Nanobody mutations at the surface of UPF0213 protein lmo0166

The starting design is a 118-residue nanobody that sits across a strand of its target, UPF0213 protein lmo0166, and reaches the neighbouring helices.

Target sequence: MAKASEHFFYVLKCSDNSYYGGYTTDVLRREAEHNAGIRCKYTKTRRPVKVIHFEKFETRSEATKAEAAFKKLSRKNKDAYLIQREEESE

Starting nanobody: EVQLVESGGGLVQPGGSLTLSCAASGFTFKRALMAWYRQAPGKKRELVAGINSKGETAYMDSVKGRFTISRDNAKNSVYLQMNSLRAEDTAVYYCAASVRRIDPKEYWGQGTLVTVSS

A model of the two together, with the target as the first chain:
């Protein structure tokens, strides 16, 4: 298989309605890992989780910057961010 | 009312190809995250491919290089091109939509059966 060259920022909605933002090279595999309780304490106790948003970036640095920026937002501003990104469809 | 109508399923030989289509209505299609899921008898429903509102795609490992998800916002439709089909791809395929990312609610079609058999 080709080396992982894709970089994603993603957002999960957890069973307690909280958001988890993360970085991955494979969104679908990462969602499955979260639901299996693998490599994330936060989501392990808040399963099931669903991917509600992902963005693709050219570099890991860009994707992790987006992740970090999202994590700093209040819940109100996370909601606003997600609505805005939805409205910026191609 | 939200409607998702799948089509294109059928019987195909191993190595063959099929194109699944999903016609959507009742929501702002261009803003939705669209996905294909599948469920084989006796197995859990699994996410096969997704495409976001910007057209960026993601796939499960076992279908990478063989399946392509695409969308046509003018036709409110999402597609799954399936090539190099294998017996293990036999399943009912479901179109799904996630709208309003703040409070996502998944909408499902009724499914279309794909059978890969000689």
């Amino acid at each position: 298989m080709a080396k992982a060259s894709e970089h994603f920022f993603y957002v999960l909605k957890c069973s307690d309605n909280s958001y988890y933002g993360g970085y991955t090279t494979d969104v679908l595999r990462r969602e499955a890992e979260h639901n299996a309780g693998i490599r994330c304490k936060y989501t392990k106790t808040r399963r099931p989780v669903k991917v509600i948003h992902f963005e693709k970036f050219e570099t890991r640095s860009e994707a992790t910057k987006a992740e970090a920026a999202f994590k700093k937002l209040s819940r109100k501003n996370k909601d606003a961010y997600l609505i805005q990104r939805e409205e910026e469809s191609e | 009312e939200v409607q998702l109508v799948e089509s294109g399923g059928g019987l195909v030989q191993p190595g063959g190809s099929l194109t699944l289509s999903c016609a959507a209505s009742g929501f702002t299609f261009k803003r939705a995250l669209m996905a294909w899921y599948r469920q084989a008898p006796g197995k859990k429903r699994e996410l096969v491919a997704g495409i976001n509102s910007k057209g960026e795609t993601a796939y499960m490992d076992s279908v990478k290089g063989r399946f392509t998800i695409s969308r046509d916002n003018a036709k409110n439709s999402v597609y799954l091109q399936m090539n190099s089909l294998r017996a293990e791809d036999t399943a009912v395929y479901y179109c799904a939509a996630s709208v309003r990312r703040i409070d996502p609610k998944e909408y499902w079609g009724q499914g279309t059966l794909v059978t890969v058999s000689s």

All structures and outcomes here are computed predictions, not measurements, and real binding may differ. Residues are numbered sequentially along each chain, not by an antibody scheme.

In the binder's CDR2, N52 and E56 hydrogen-bond to the backbone of target F54 and K56. In CDR1, L33 rests against target F54, and R31 against the target's helical E86 and E87. In CDR3, R100 bonds through its backbone to target E86, P104 meets target K13, and E106 pairs with target K50. Framework residues L47, D61 and K64 meet target L28, R29 and D26, respectively.

Round 1. Problem: What does R101G, in CDR3, do to the starting design? Solution: Predicted affinity is higher, and the mutation is kept. The arginine has no steady partner, and glycine only grazes target I83. Elsewhere, binder Y37 gains a hydrogen bond to target E31 and contact with target K50, and binder S53 bonds to target S89, though binder D61 loses its salt bridge to target R29. Glycine may let the loop, and with it the whole binder, settle differently.

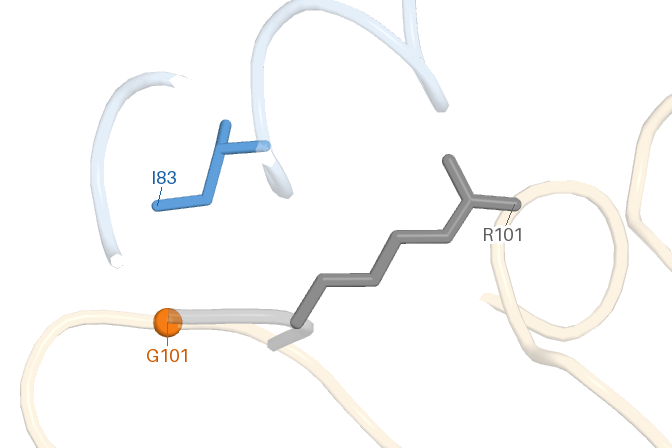
R101G near target I83, with the old binder laid onto the new pose, the old side chain gray, the new residue orange and the target's residues blue. Throughout, dashed lines are the polar contacts of just the one model drawn; the text follows the consensus of the predictions, so the two can differ.

Round 2. Problem: How does K54R, in CDR2, compare with the best design so far? Solution: Predicted affinity is about the same, so lysine stays. Both long, positive side chains lie against target S89. Arginine also comes near the like charge of target R85, at no evident net cost.

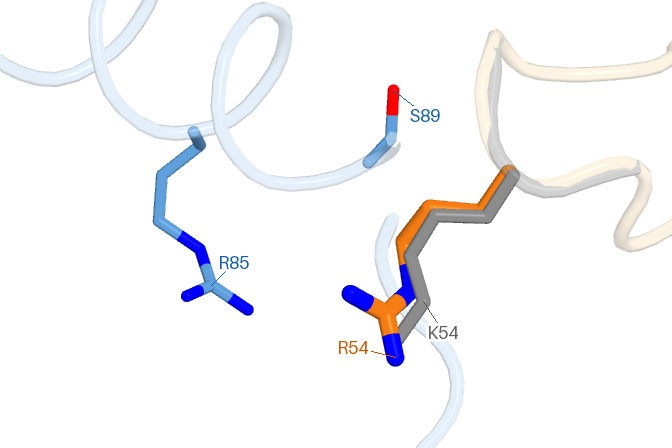
K54R beside target R85 and S89.

Round 3. Problem: What about K54F at the same position? Solution: This mutation lowers predicted affinity and is dropped. The ring spreads over target R85, E88 and S89, but binder S98 loses its hydrogen bond to target K50, and binder R100 its bond to the backbone of target I52. Broader contact on the helix seems to come at the expense of CDR3's hold on the strand.

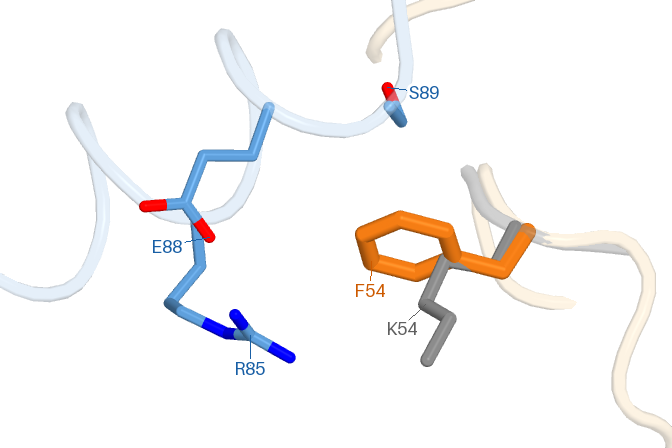
K54F beside target R85, E88 and S89.

Round 4. Problem: What follows from L33V, in CDR1? Solution: Predicted affinity is far lower, and leucine is retained. Leucine lies against H53 and F54 on the target strand. With valine, the binder cannot be placed reliably, so its new contacts are unknown. The shorter, beta-branched side chain may fail to reach a patch that anchors the complex.

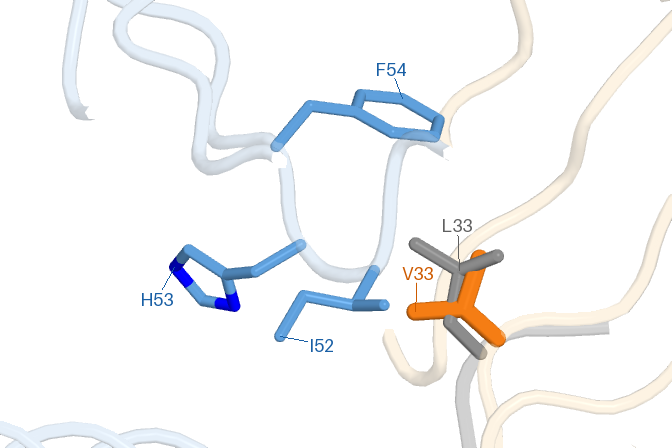
L33V with target I52, H53 and F54.

Round 5. Problem: How does the design fare with A58N, in CDR2? Solution: It has far lower predicted affinity, so alanine stays. The alanine methyl group sits against target F54, whereas the asparagine variant has no dependable binding arrangement. A larger, polar group plausibly fits poorly beside that hydrophobic ring.

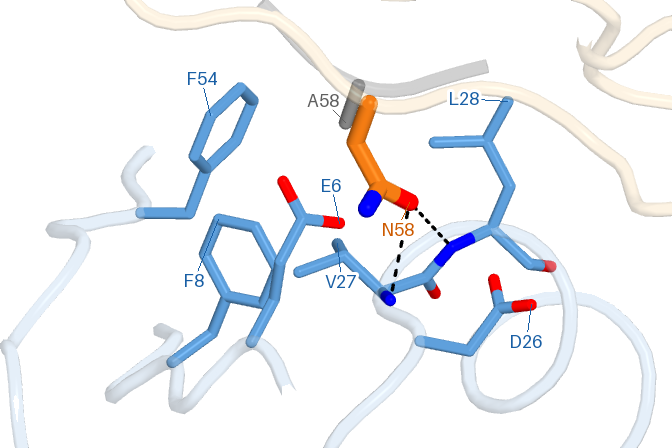
A58N with target residues including F8, V27, L28 and F54.

Round 6. Problem: What is the effect of S98T, in CDR3? Solution: Predicted affinity is lower, and the mutation is set aside. Serine hydrogen-bonds to target K50 and touches target I52; threonine keeps only the latter contact. Binder Y37 also loses its bond to target E31, and binder L33 shifts its contacts along the strand. Branching close to the backbone may disturb the local fit.

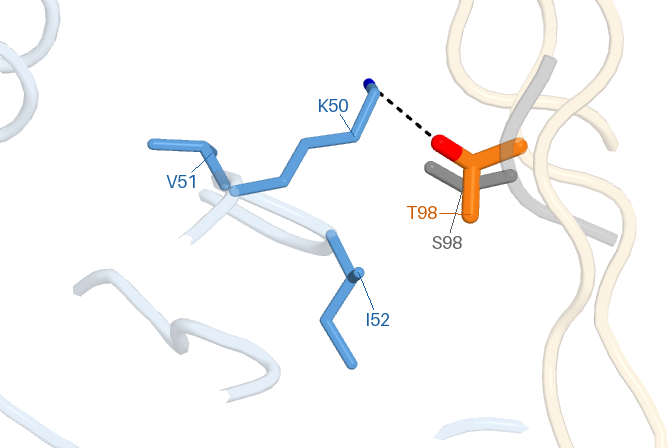
S98T beside target K50, V51 and I52.

Round 7. Problem: What happens with R100N, in CDR3? Solution: Predicted affinity hardly moves, and the mutation is not adopted. Like arginine, asparagine bonds to the backbone of target I52 and lies against target L82 and E86. Hydrogen bonds replace the salt bridge to that glutamate, suggesting that a positive charge is dispensable here.

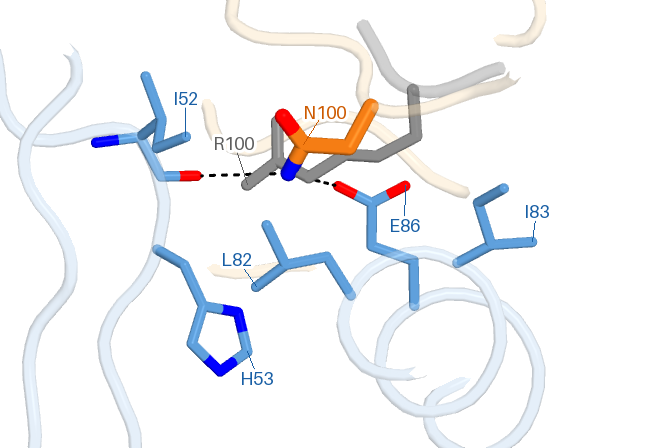
R100N among target I52, H53, L82, I83 and E86.

Round 8. Problem: Where does K54S, in CDR2, leave the design? Solution: Its predicted affinity is lower, so lysine remains. Serine scarcely reaches target S89, on which lysine rests. Taken with the arginine and phenylalanine results, this suggests a preference for a long, flexible, positive side chain.

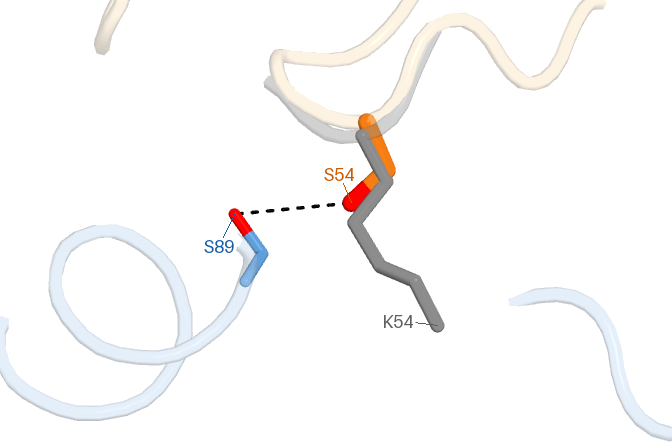
K54S near target S89.

Round 9. Problem: What does G50E do in CDR2? Solution: It gives lower predicted affinity and is discarded. Glycine just brushes target F54. Glutamate brings a charge near the target's hydrophobic L28, V51 and F54 with only glancing contact, while binder Y37 loses its hold on target E31 and K50. Added bulk and an unpaired charge are both plausible causes.

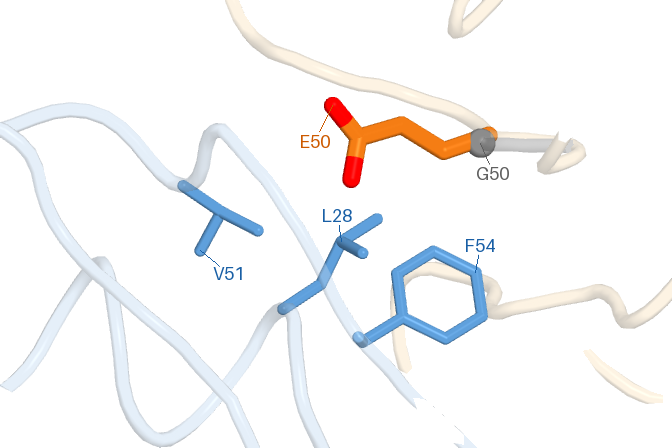
G50E near target L28, V51 and F54.

Round 10. Problem: How does P104V, in CDR3, compare with the best design so far? Solution: Predicted affinity is higher, and P104V joins R101G. In the current pose, proline only skims target K13 and Y19. Valine makes backbone hydrogen bonds to both and nestles against target Y19 and I52. Replacing proline frees a backbone NH and relaxes the loop's geometry, which probably helps alongside the hydrophobic contact.

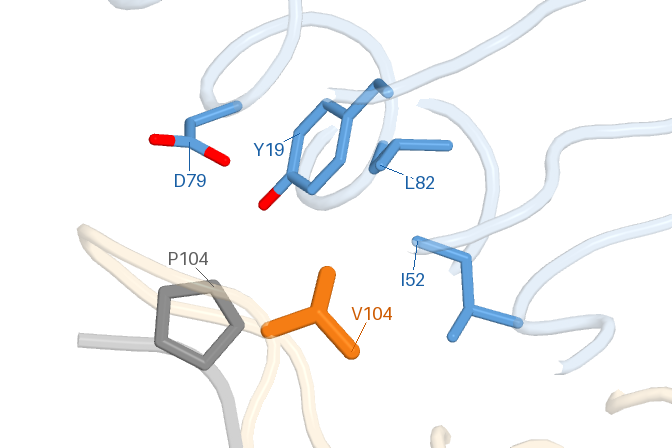
P104V with target Y19, I52, D79 and L82.

Round 11. Problem: What comes of S98F, in CDR3? Solution: The result is higher predicted affinity, and the mutation is carried forward. Serine's hydrogen bond to target K50 disappears, but the ring lies against both K50 and I52 of the target. Covering the lysine's hydrocarbon stem and the isoleucine may more than repay the lost bond, something the smaller threonine apparently cannot do.

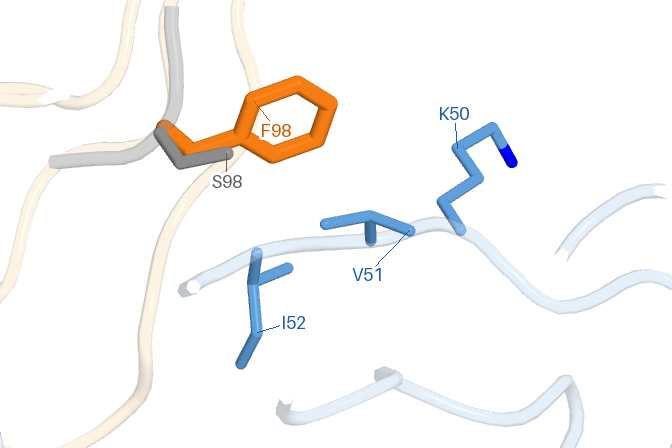
S98F beside target K50, V51 and I52.

Round 12. Problem: How does the design respond to R31N, in CDR1? Solution: Predicted affinity is essentially unchanged, and arginine stays. Asparagine keeps contact with target E86 but gives up the salt bridges to target E87 and E90. Those pairs seem to add little overall, perhaps because water competes for the charges.

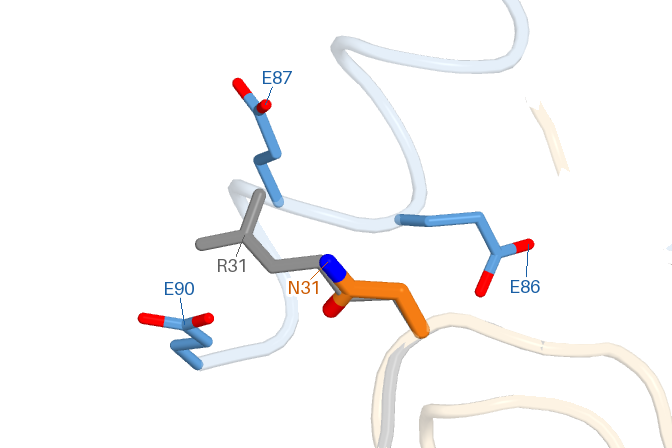
R31N with target E86, E87 and E90.

Round 13. Problem: What is the outcome of I102R, in CDR3? Solution: Predicted affinity stays about level, so isoleucine is retained. Either side chain only grazes target D79, and arginine forms no salt bridge with it. Neighbouring binder D103 gains polar contacts with target K13 and Y19, without apparent net benefit.

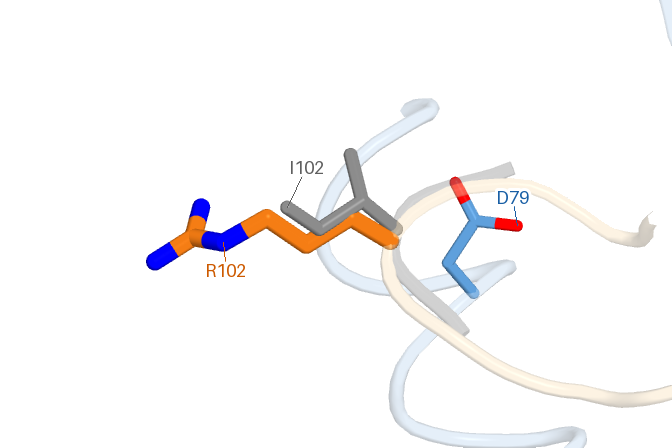
I102R near target D79.

Round 14. Problem: And D103N, next along CDR3? Solution: There is little change in predicted affinity, and aspartate remains. A salt bridge to target R75 becomes a hydrogen bond, while the charge repulsion with target D79 disappears. The loss and the relief may roughly cancel.

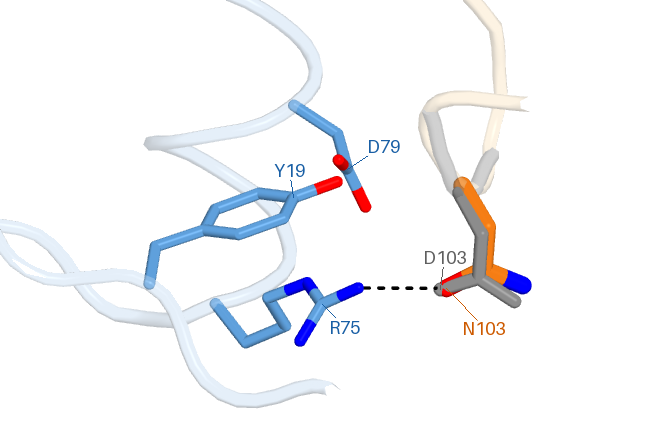
D103N with target Y19, R75 and D79.

Round 15. Problem: What does R100A do in CDR3? Solution: Predicted affinity is higher, and the mutation is kept. Arginine's hydrogen bonds to target I52 and H53 go, as does its salt bridge with target E86. Alanine still fits against target L82, I83 and E86, and its backbone bonds to that glutamate. Binder K30 and M60 also gain contact with target E90 and L28, respectively. A compact side chain may let the binder seat more comfortably on the helix.

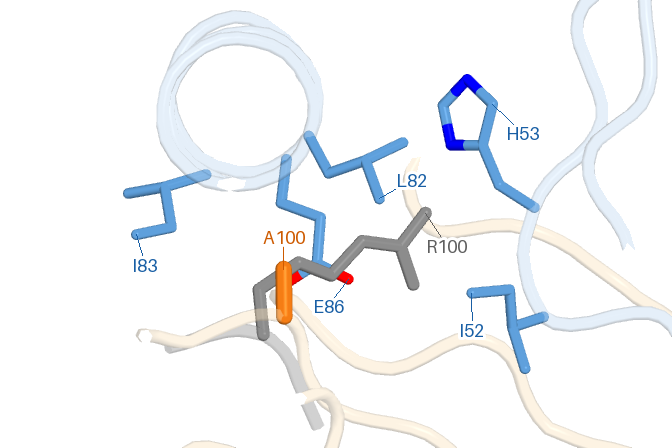
R100A among target I52, H53, L82, I83 and E86.

Round 16. Problem: What happens with A100W at that same position? Solution: Predicted affinity is far lower, so alanine stays. Tryptophan keeps alanine's neighbours and also reaches target Y19 and I52, but the backbone bond to target E86 is lost. So are the salt bridge from binder D103 to target R75 and the backbone bond from binder V104 to target Y19. The bulky ring probably pushes CDR3 out of position.

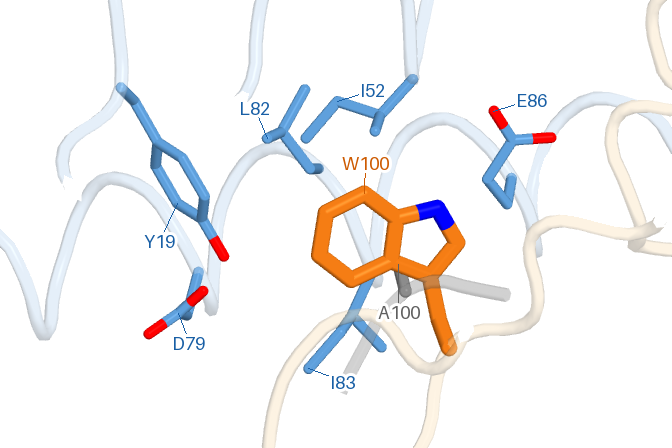
A100W among target Y19, I52, D79, L82, I83 and E86.

Round 17. Problem: How does G101Y, in CDR3, turn out? Solution: It lowers predicted affinity, and glycine is retained. Both residues merely brush target D79 and I83, and contacts elsewhere are both gained and lost, so they offer no clear explanation. Since glycine also outperforms arginine here, its small size or backbone freedom may be what counts.

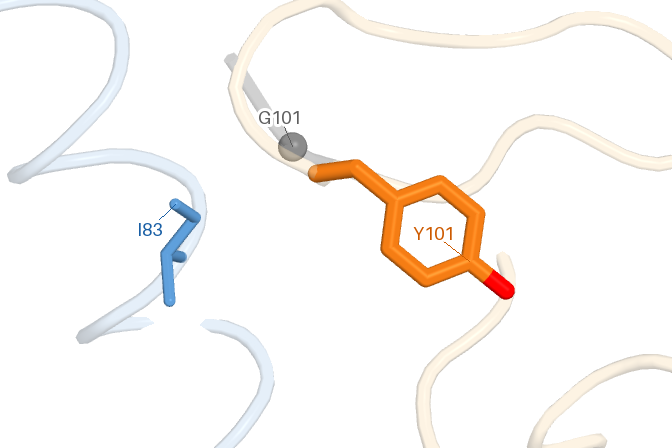
G101Y near target I83.

Round 18. Problem: What is the effect of V104I, in CDR3? Solution: Predicted affinity is comparable, and valine stays. Isoleucine likewise rests against target K13, Y19 and I52 and keeps the backbone bond to the tyrosine. Its extra carbon seems to be accommodated without adding much.

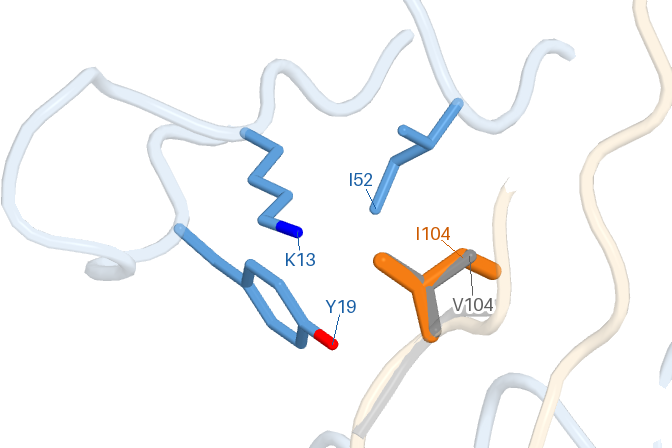
V104I beside target K13, Y19 and I52.

The best design overall is S98F/R100A/R101G/P104V, with all its mutations in CDR3. Its predicted affinity is far higher than the starting design's, and its interface is modelled with confidence.

Final nanobody: EVQLVESGGGLVQPGGSLTLSCAASGFTFKRALMAWYRQAPGKKRELVAGINSKGETAYMDSVKGRFTISRDNAKNSVYLQMNSLRAEDTAVYYCAAFVAGIDVKEYWGQGTLVTVSS

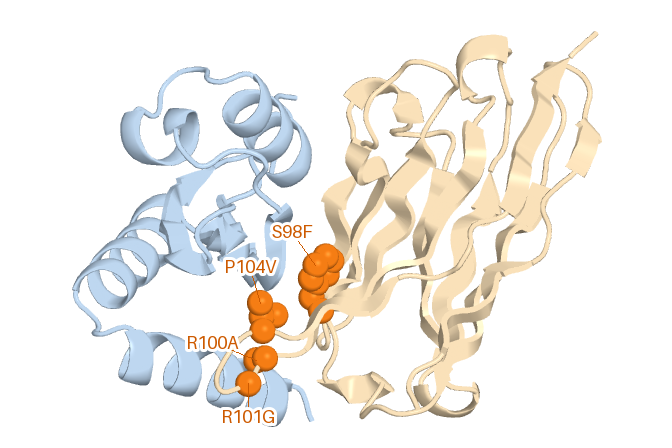
The whole final complex, with the target pale blue, the binder pale orange and the side chains that differ from the start as orange spheres.

The predictions favor a binder that covers the target strand from K50 to F54 with well-fitted hydrophobic groups. On the binder, that means leucine at 33, alanine at 58, phenylalanine at 98 and valine or isoleucine at 104. Binder N52 and E56 add hydrogen bonds to the strand's backbone, though no mutation tests them. Facing the target helix that carries L82 to S89, the favored binder residues are alanine at 100, glycine at 101 and lysine or arginine at 54. Binder positions 31, 102 and 103 tolerate the charge changes tried.

The mutations to avoid most, by these predictions, are shortening binder L33 to valine, putting asparagine at 58 and crowding 100 with tryptophan. Glutamate at binder position 50, threonine at 98, serine or phenylalanine at 54 and large side chains at 101 are also disfavored. Against this target, matching each side chain to its available space appears to matter more than adding salt bridges.